# Antibody recognition of 3-dehydroquinate dehydratase

The target was bacterial 3-dehydroquinate dehydratase: MKFLIINGPNLNLLGKRQPEIYGRVSLDEINQQLKSLAAEYRVALEFFQSNSEGEIIDVLHRAGTDKTDIDCIILNPGALTHYSYALADAVAAISIPVIEVHLSNIYGREKFRRESVVASVATGQITGFGPASYIAAFYAALYLLGKEMRRI

The starting antibody Fv, numbered sequentially along its heavy (H:) and light (L:) chains, was: VH: EVQLVESGAEVKKPGASVKVSCKASGYTFTDSAIHWVRQAPGQRLEWMGWIIVYYDKTKYSQKFQDRVTITRDTSASTAYMELSSLRSEDTAIYYCAREEIIEPNPEVFGEFGGMDYWGQGTLVTVSS VL: QSALTQPASVSGSPGQSITISCTGTSSDIGRYKEVSWFQQHPGKAPKLMLYDVSKRASGVSSRFSGSKSGNTASLTISGLQAEDEADYYCSSLDTGVNYVFGGGTKLTVL

The two are predicted to dock like this:
């Protein structure tokens, strides 16, 4: 079982930029938490971060081919989520489950940030739990793929 | 050369606890999980649990989860299994086994190598 | 049930091929590719022969091969040799990432 973790624009600066909004946890720290879970559940992970919309679209297309063994995508689109119909079309074009995540509660922010064009074509969305949004998405992916989870 | 060396045989009374050690050498201990598997005389192998050494995270078989504790000491390259409330049915050989967790680069995680190296086994005898 | 079913014994002559079956359910072998085979000589620790159905462990002869179909995994030993006489155990993940073992198969080389 393999998950692809995609992080969009500016997420390479996580933990350094605007910590009052996004917290002090870096992307590397989030990825380490995901690796710890992946080891526990015997899940392979691939990580990809880009500031380029086109590169993210290309990665989504590659993941959607029969040539990969990717079972689920966890996508933080960054600001692209609010306006990129090209990204939304890419998500809609593939049959692999895509879980959209955000660290901040996008619905509690500026009016233009309260819309996700990706949400309507994603399998689901998890927003507002900081780094735990990724952890929750990992467990949601396990559920979608029928893997037994440890009860809380 | 990868080696797992377990502690010596033990004789225990019912109701006691036993702690078996597993010292690893010949590889980077933190790049692995350590499994614990037992085999009663003439019986099948029975998985008890494991520890992911780097993350200090454990998973236990449902059968043993109330009685087993798996720990490690990274400075000693040693894993431990403690089984409490011993019964005569717990008489068995207790093995530790390594599973390598492979990370070929920072962007790719997870190649799992199976339980490829085993300790010599520790006989635990529970008798009154 | 969390046990895998193996034949109690199999036998073959030197140079022949034999196959050992390991039957589970849709909750273990039928779902997970994490299927392993172990060889155990008397008084010795188990030795990993195959993992992930068909991948040979380091130093294991190409005479050992594995496959899976539905809820059944198979170990095939070609060119049977006297040293192959041992007990063979299969294992699989089950639901919840616990590990289960088969009851073992005694291979006799005649």
């Amino acid at each position: 079982m393999k998950f692809l973790i995609i992080n969009g624009p500016n997420l390479n600066l996580l933990g350094k930029r605007q910590p009052e909004i996004y917290g002090r946890v870096s992307l590397d720290e989030i990825n380490q938490q995901l690796k710890s879970l992946a080891a526990e559940y015997r899940v392979a992970l691939e990580f990809f971060q880009s500031n380029s919309e086109g590169e993210i679209i290309d990665v989504l297309h590659r993941a959607g081919t029969d040539k990969t063994d990717i079972d689920c995508i966890i996508l933080n689109p960054g600001a692209l989520t609010h306006y990129s119909y090209a990204l939304a079309d890419a998500v809609a074009a593939i049959s692999i489950p895509v879980i959209e995540v955000h660290l901040s509660n996008i619905y509690g922010r500026e009016k233009f940030r309260r819309e996700s064009v990706v949400a309507s074509v994603a399998t689901g969305q998890i927003t507002g739990f900081g780094p735990a949004s990724y952890i929750a998405a990992f467990y949601a992916a396990l559920y979608l793929l029928g893997k037994e989870m440890r009860r809380i | 050369e990868v080696q797992l060396v377990e502690s010596g045989a033990e004789v225990k009374k019912p109701g006691a606890s036993v702690k078996v050690s597993c010292k690893a050498s010949g590889y980077t201990f933190t790049d692995s999980a350590i499994h614990w598997v037992r085999q009663a005389p003439g019986q099948r192998l029975e998985w008890m649990g494991w520890i992911i050494v780097y993350y200090d995270k454990t998973k236990y078989s449902q059968k043993f989860q109330d009685r087993v504790t798996i720990t490690r000491d990274t400075s000693a390259s040693t894993a431990y299994m403690e089984l409490s409330s011993l019964r005569s049915e717990d008489t068995a050989i207790y093995y530790c086994a390594r599973e390598e967790i492979i990370e070929p680069n920072p962007e790719v995680f997870g190649e799992f190598g199976g339980m490829d190296y085993w300790g010599q086994g520790t006989l635990v005898t529970v008798s009154s | 049930q969390s046990a895998l079913t193996q034949p109690a014994s199999v036998s073959g002559s030197p140079g022949q091929s034999i196959t050992i079956s390991c039957t589970g359910t849709s909750s273990d072998i039928g779902r997970y590719k994490e299927v392993s085979w172990f060889q155990q000589h008397p008084g010795k620790a188990p030795k990993l022969m195959l993992y992930d159905v068909s991948k040979r462990a380091s130093g294991v002869s190409s005479r050992f091969s594995g496959s899976k179909s539905g809820n059944t995994a198979s170990l095939t030993i070609s060119g049977l040799q006297a040293e192959d006489e041992a007990d063979y155990y299969c294992s699989s993940l089950d639901t919840g990432v616990n590990y289960v073992f088969g009851g073992g198969t005694k291979l006799t080389v005649l």

All structures and outcomes were computational predictions, not measurements.

## CDR-H3 and the target's strand

The first variant was H:Y54F/H:I101L/H:F109Y/H:G110E. H:F109 had rested against the target's K35, A38, A39 and L45, hydrogen-bonding backbone to backbone with L45. H:Y54 had grazed Q32, H:G110 had grazed A44, and H:I101 had no lasting contact. With these substitutions, predicted affinity fell sharply. No reliable binding arrangement emerged, and the starting design was kept. An added hydroxyl may have suited the largely nonpolar site of H:F109 poorly, though no substitution was isolated.

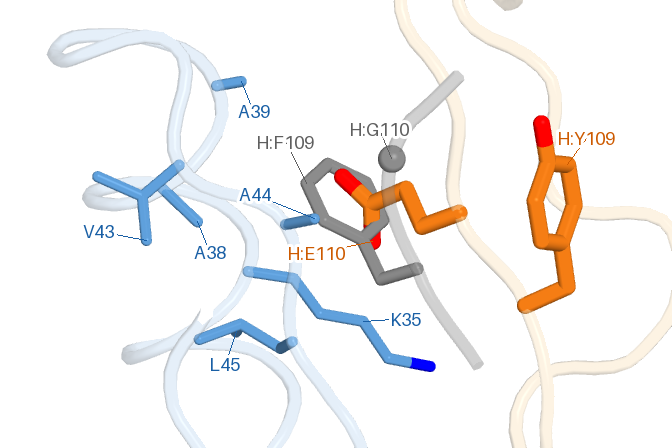
H:F109Y/H:G110E overlaid on the earlier pose near K35, A38, A39 and L45, with old side chains gray, new ones orange and target residues blue. Throughout, dashed lines are the polar contacts of just the one model drawn; the discussion ignores those that don't recur across predictions.

In H:E107N/L:V97R, the glutamate had shared a backbone hydrogen bond with F47, and the valine had touched Y41. The variant was classed as strongly affinity-enhancing in the prediction and became the best design so far. H:N107 kept the bond and also packed against F47. L:R97 touched M1 and Y41 and hydrogen-bonded to the backbone of Y41 and R42. These gains apparently outweighed its nearness to the positive R42 and the loss of L:Y32's contact with K147.

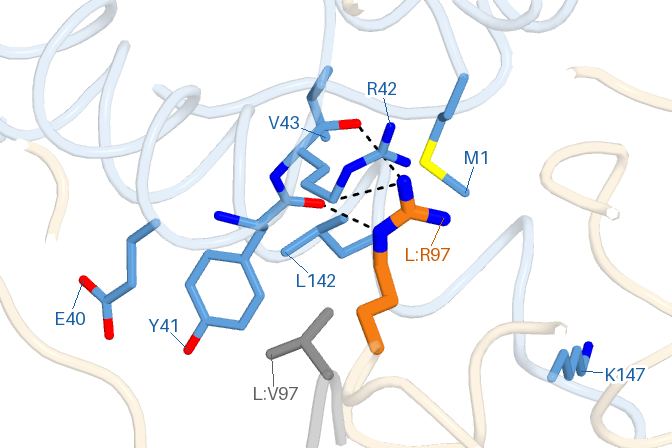
L:V97R beside M1, E40, Y41 and R42.

## The R42 loop and neighboring helix

Next came H:F112L/L:S27P/L:E34D/L:L93V. H:F112 had covered R42 and V43, L:E34 had hydrogen-bonded to the M1 backbone, and L:S27 and L:L93 had brushed M149 and R42, respectively. As a binder, this variant was predicted to be far inferior to the best design so far. L:D34 formed a salt bridge with K147 and L:V93 met R42, but H:L112 lost V43, and H:P106 and L:R31 lost hydrogen bonds. Leucine may have been too small to replace the ring.

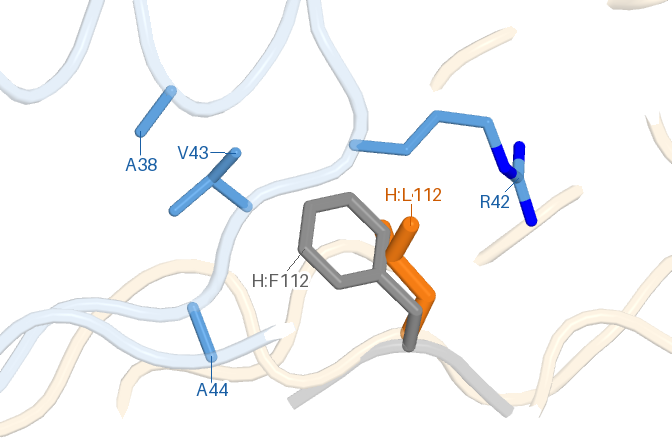
H:F112L beside R42 and V43.

H:I52N/H:E103R/H:N107T/H:G114Q altered the isoleucine against A39, the glutamate salt-bridged to K35, the asparagine against F47 and a glycine without steady contact. The likely effect was much weaker binding. H:R103 left K35, as expected between like charges, and H:N52 only skimmed A39. H:T107 kept the backbone bond to F47 but not the packing, while other CDR-H2 contacts with Q32 and E40 disappeared. The cost was probably shared.

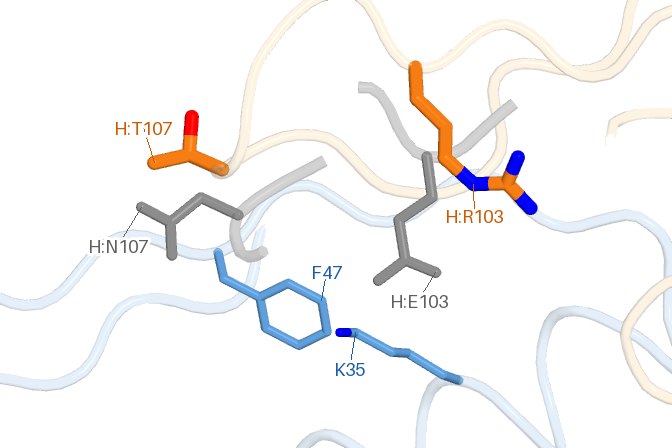
H:N107T/H:E103R near F47 and K35.

H:F112L/L:S27F again replaced the ring over R42 and V43, along with the serine at the fringe of M149. In the model, it looked like a large step backward. The antibody could not be placed with confidence. The shared leucine pointed to H:F112 as important, although the bulky L:F27 could also have interfered.

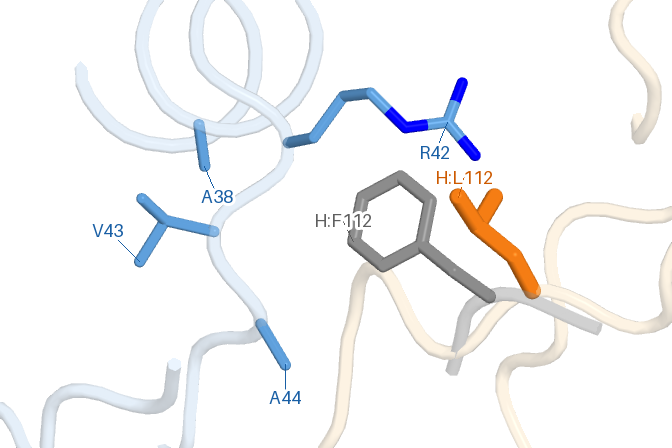
H:F112L near A38, R42, V43 and A44.

H:Y55V/H:F109I/H:G114T/L:Y32T exchanged aromatic residues and a noncontacting glycine for β-branched ones. H:Y55 had hydrogen-bonded to Q32 and lain along K35, S36 and A39; H:F109 had bridged the helix and L45; L:Y32 had touched M1. Here computed affinity dropped steeply. No dependable pose was found, plausibly because the shorter side chains could not cover the same surface.

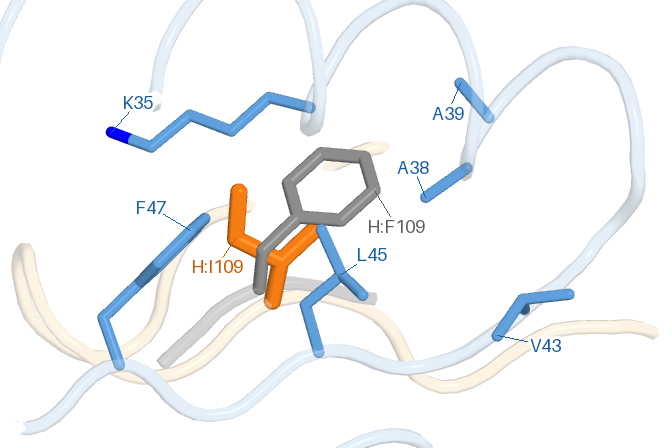
H:F109I beside K35, A38, A39 and L45.

In H:G113T/L:Y32F/L:E34D/L:Y99W, the glycine had no stable contact, L:Y32 and L:E34 had engaged M1, and L:Y99 had both touched and hydrogen-bonded to R42. The prediction classed the variant as affinity-enhancing, and it became the best design so far. L:D34 now formed a salt bridge with R42, L:W99 lay against that arginine, and L:R97 paired with E40. Neither H:T113 nor L:F32 made steady contact. An acid and a broad ring suit arginine and may explain the gain, but L:E34D had earlier paired with K147 in a losing variant, so its role seemed to depend on its neighbors.

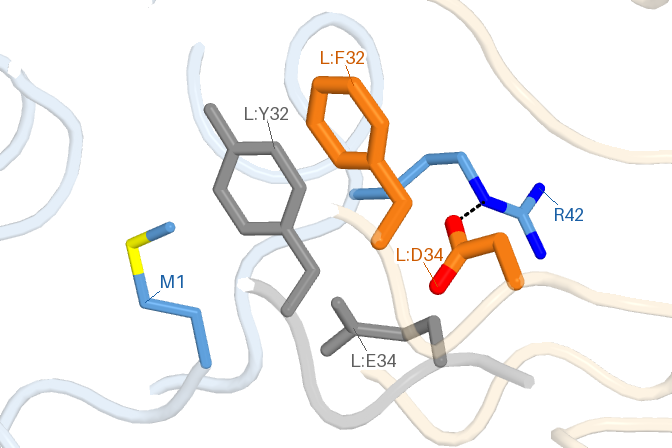
L:E34D/L:Y32F near M1 and R42.

H:K57R/H:E103Q changed the lysine that bonded to S36 and E40 and the glutamate that paired with K35. Predicted binding was about on par with the best design so far, which was retained. H:R57 kept the E40 salt bridge but lost S36, H:Q103 scarcely reached K35, and L:R97 traded E40 for the Y41 backbone. The K35 salt bridge thus seemed dispensable, perhaps because exposed ion pairs compete with water.

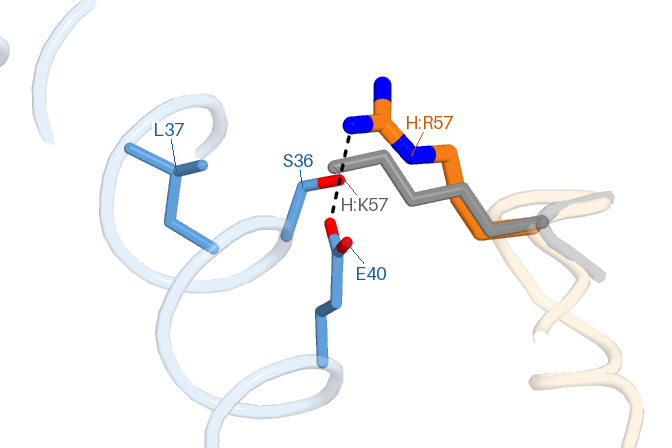
H:K57R beside S36, L37 and E40.

H:E99W/H:F112N replaced a salt-bridge partner of R42 and the ring spanning A39, R42 and V43. The expected result was a far weaker interaction. H:W99 touched R42 but offered no countercharge, H:N112 retained only marginal contact with it, and L:R31 lost its bond to the G146 backbone. Moving the aromatic ring to another position evidently did not make up for the lost charge and packing.

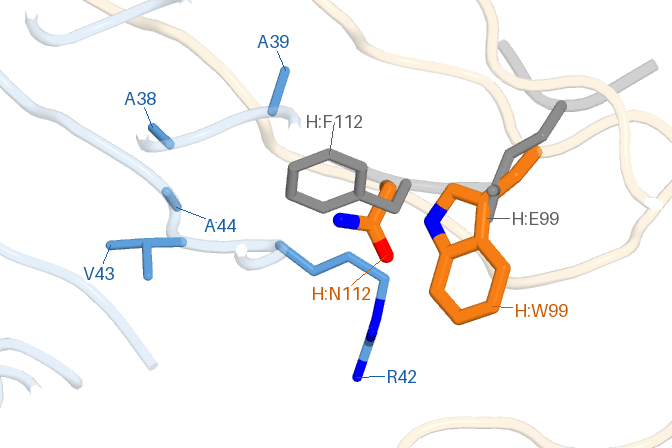
H:F112N/H:E99W around A39, R42 and V43.

## Loop positions outside the contact surface

H:P104K/L:D28N involved residues with no persistent target contact. In the prediction, this variant looked like an improvement, and it became the best design so far. Neither new side chain engaged the target, and H:E103 lost some packing with K35, so the contacts did not explain the gain. Altered loop flexibility or a more positive net charge may have contributed.

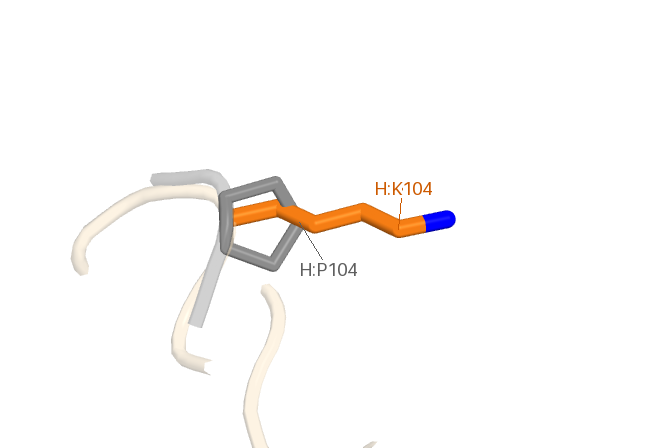
H:P104K, with no target residue near enough to be drawn.

## CDR-H2 and the contacts around E40

In H:Y55G/H:P106G/H:N107A/L:T95N, the original residues had engaged Q32, K35 and S36 (H:Y55), K35 (H:P106), F47 (H:N107) and, faintly, E148 (L:T95). With these changes, modelled affinity declined greatly. The glycines made only glancing contacts, H:A107 kept just the backbone bond, and the salt bridges to E40 vanished. New contacts of L:N95 with R150 and H:Y54 with S36 apparently could not offset the lost surface and looser loops.

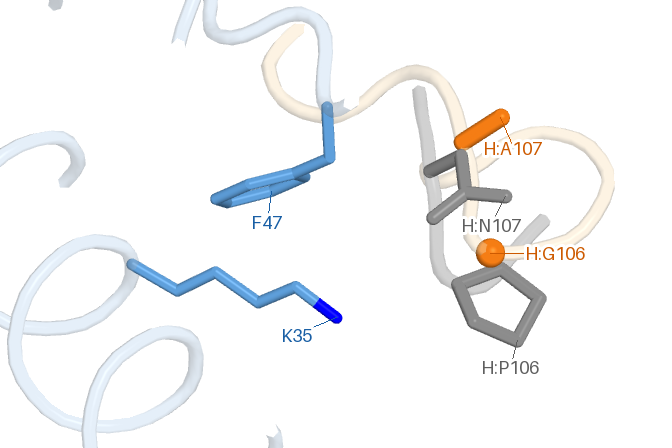
H:N107A/H:P106G near F47 and K35.

H:Y55F/H:G110R/H:F112G/L:T95H removed the hydroxyl bonded to Q32 and the ring over A39, R42 and V43, and changed residues bordering V43 and A44 (H:G110) and E148 (L:T95). The computed classification was strongly affinity-reducing. H:F55 still lay against K35 and S36 but lost Q32, H:G112 hardly met R42, and H:R110 and L:H95 stayed peripheral. Although H:E111 gained contacts, the missing ring at H:112 was a likely cause, consistent with its other replacements.

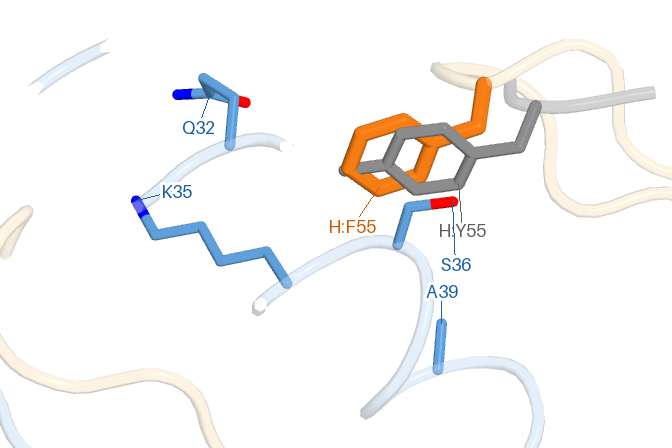
H:Y55F beside Q32, K35, S36 and A39.

H:K57T/L:F32N/L:R97Q/L:W99E replaced both basic partners of E40, which had also touched S36 and Y41, and the rings then resting on K147 and R42. The variant was predicted to bind far less well than the best design so far. The E40 salt bridges disappeared, L:Q97 kept Y41, and L:N32 only brushed K147. L:E99 paired with R42, but L:D34 no longer did, suggesting that the added acid merely displaced an existing partner.

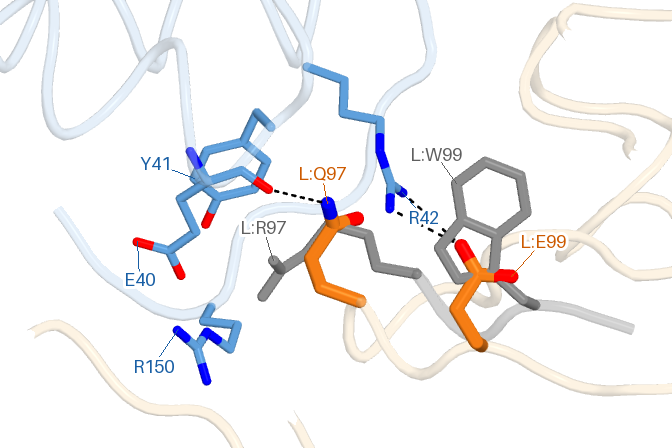
L:R97Q/L:W99E near E40, Y41 and R42.

H:I52L/H:G110E changed the isoleucine against A39 and E40 and the glycine skirting V43 and A44. The predicted effect was a large loss of binding strength. H:L52 kept both contacts, H:E110 grazed A44, and H:K57 lost its bond to S36, differences too modest to explain the result. Every variant replacing H:G110 fared badly, so the loop may have needed glycine's backbone freedom.

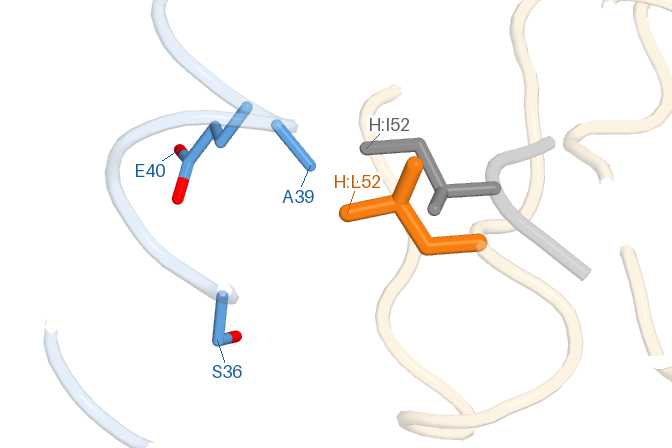
H:I52L beside S36, A39 and E40.

## What the target favored

The best design overall carried H:P104K/H:E107N/H:G113T/L:D28N/L:Y32F/L:E34D/L:V97R/L:Y99W. It had a confidently modelled interface and was predicted to bind far better than the starting antibody.

Its sequence was: VH: EVQLVESGAEVKKPGASVKVSCKASGYTFTDSAIHWVRQAPGQRLEWMGWIIVYYDKTKYSQKFQDRVTITRDTSASTAYMELSSLRSEDTAIYYCAREEIIEKNPNVFGEFTGMDYWGQGTLVTVSS VL: QSALTQPASVSGSPGQSITISCTGTSSNIGRFKDVSWFQQHPGKAPKLMLYDVSKRASGVSSRFSGSKSGNTASLTISGLQAEDEADYYCSSLDTGRNWVFGGGTKLTVL

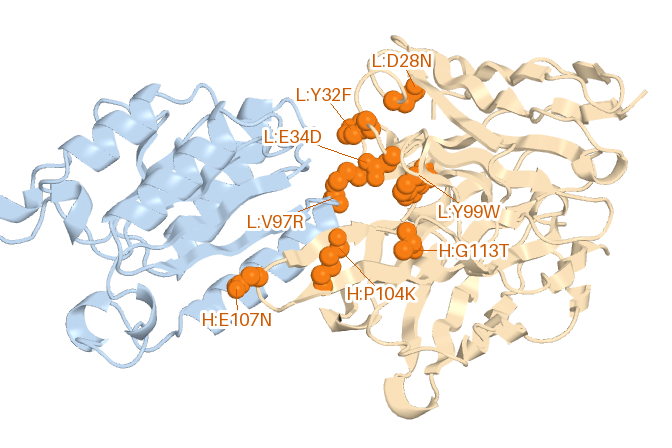
The final complex, with the target pale blue, the binder pale orange and side chains that differ from the start as orange spheres.

Because substitutions always came in groups, preferences at single positions remained inferences. The predictions favored phenylalanine at H:109, between the helix and L45, and at H:112, over A39, R42 and V43. Backbone bonds from H:107 and H:109 held the target's strand, with asparagine at H:107 adding contact with F47. Along the helix, they favored tyrosine at H:55 and isoleucine at H:52.

R42 was best surrounded by acids at H:99 and L:34 and tryptophan at L:99, while E40 suited basic side chains at H:57 and L:97. The predictions tolerated glutamine at H:103, but disfavored variants that placed arginine there facing K35, shrank the central aromatic residues, replaced H:G110 or left E40 without a countercharge.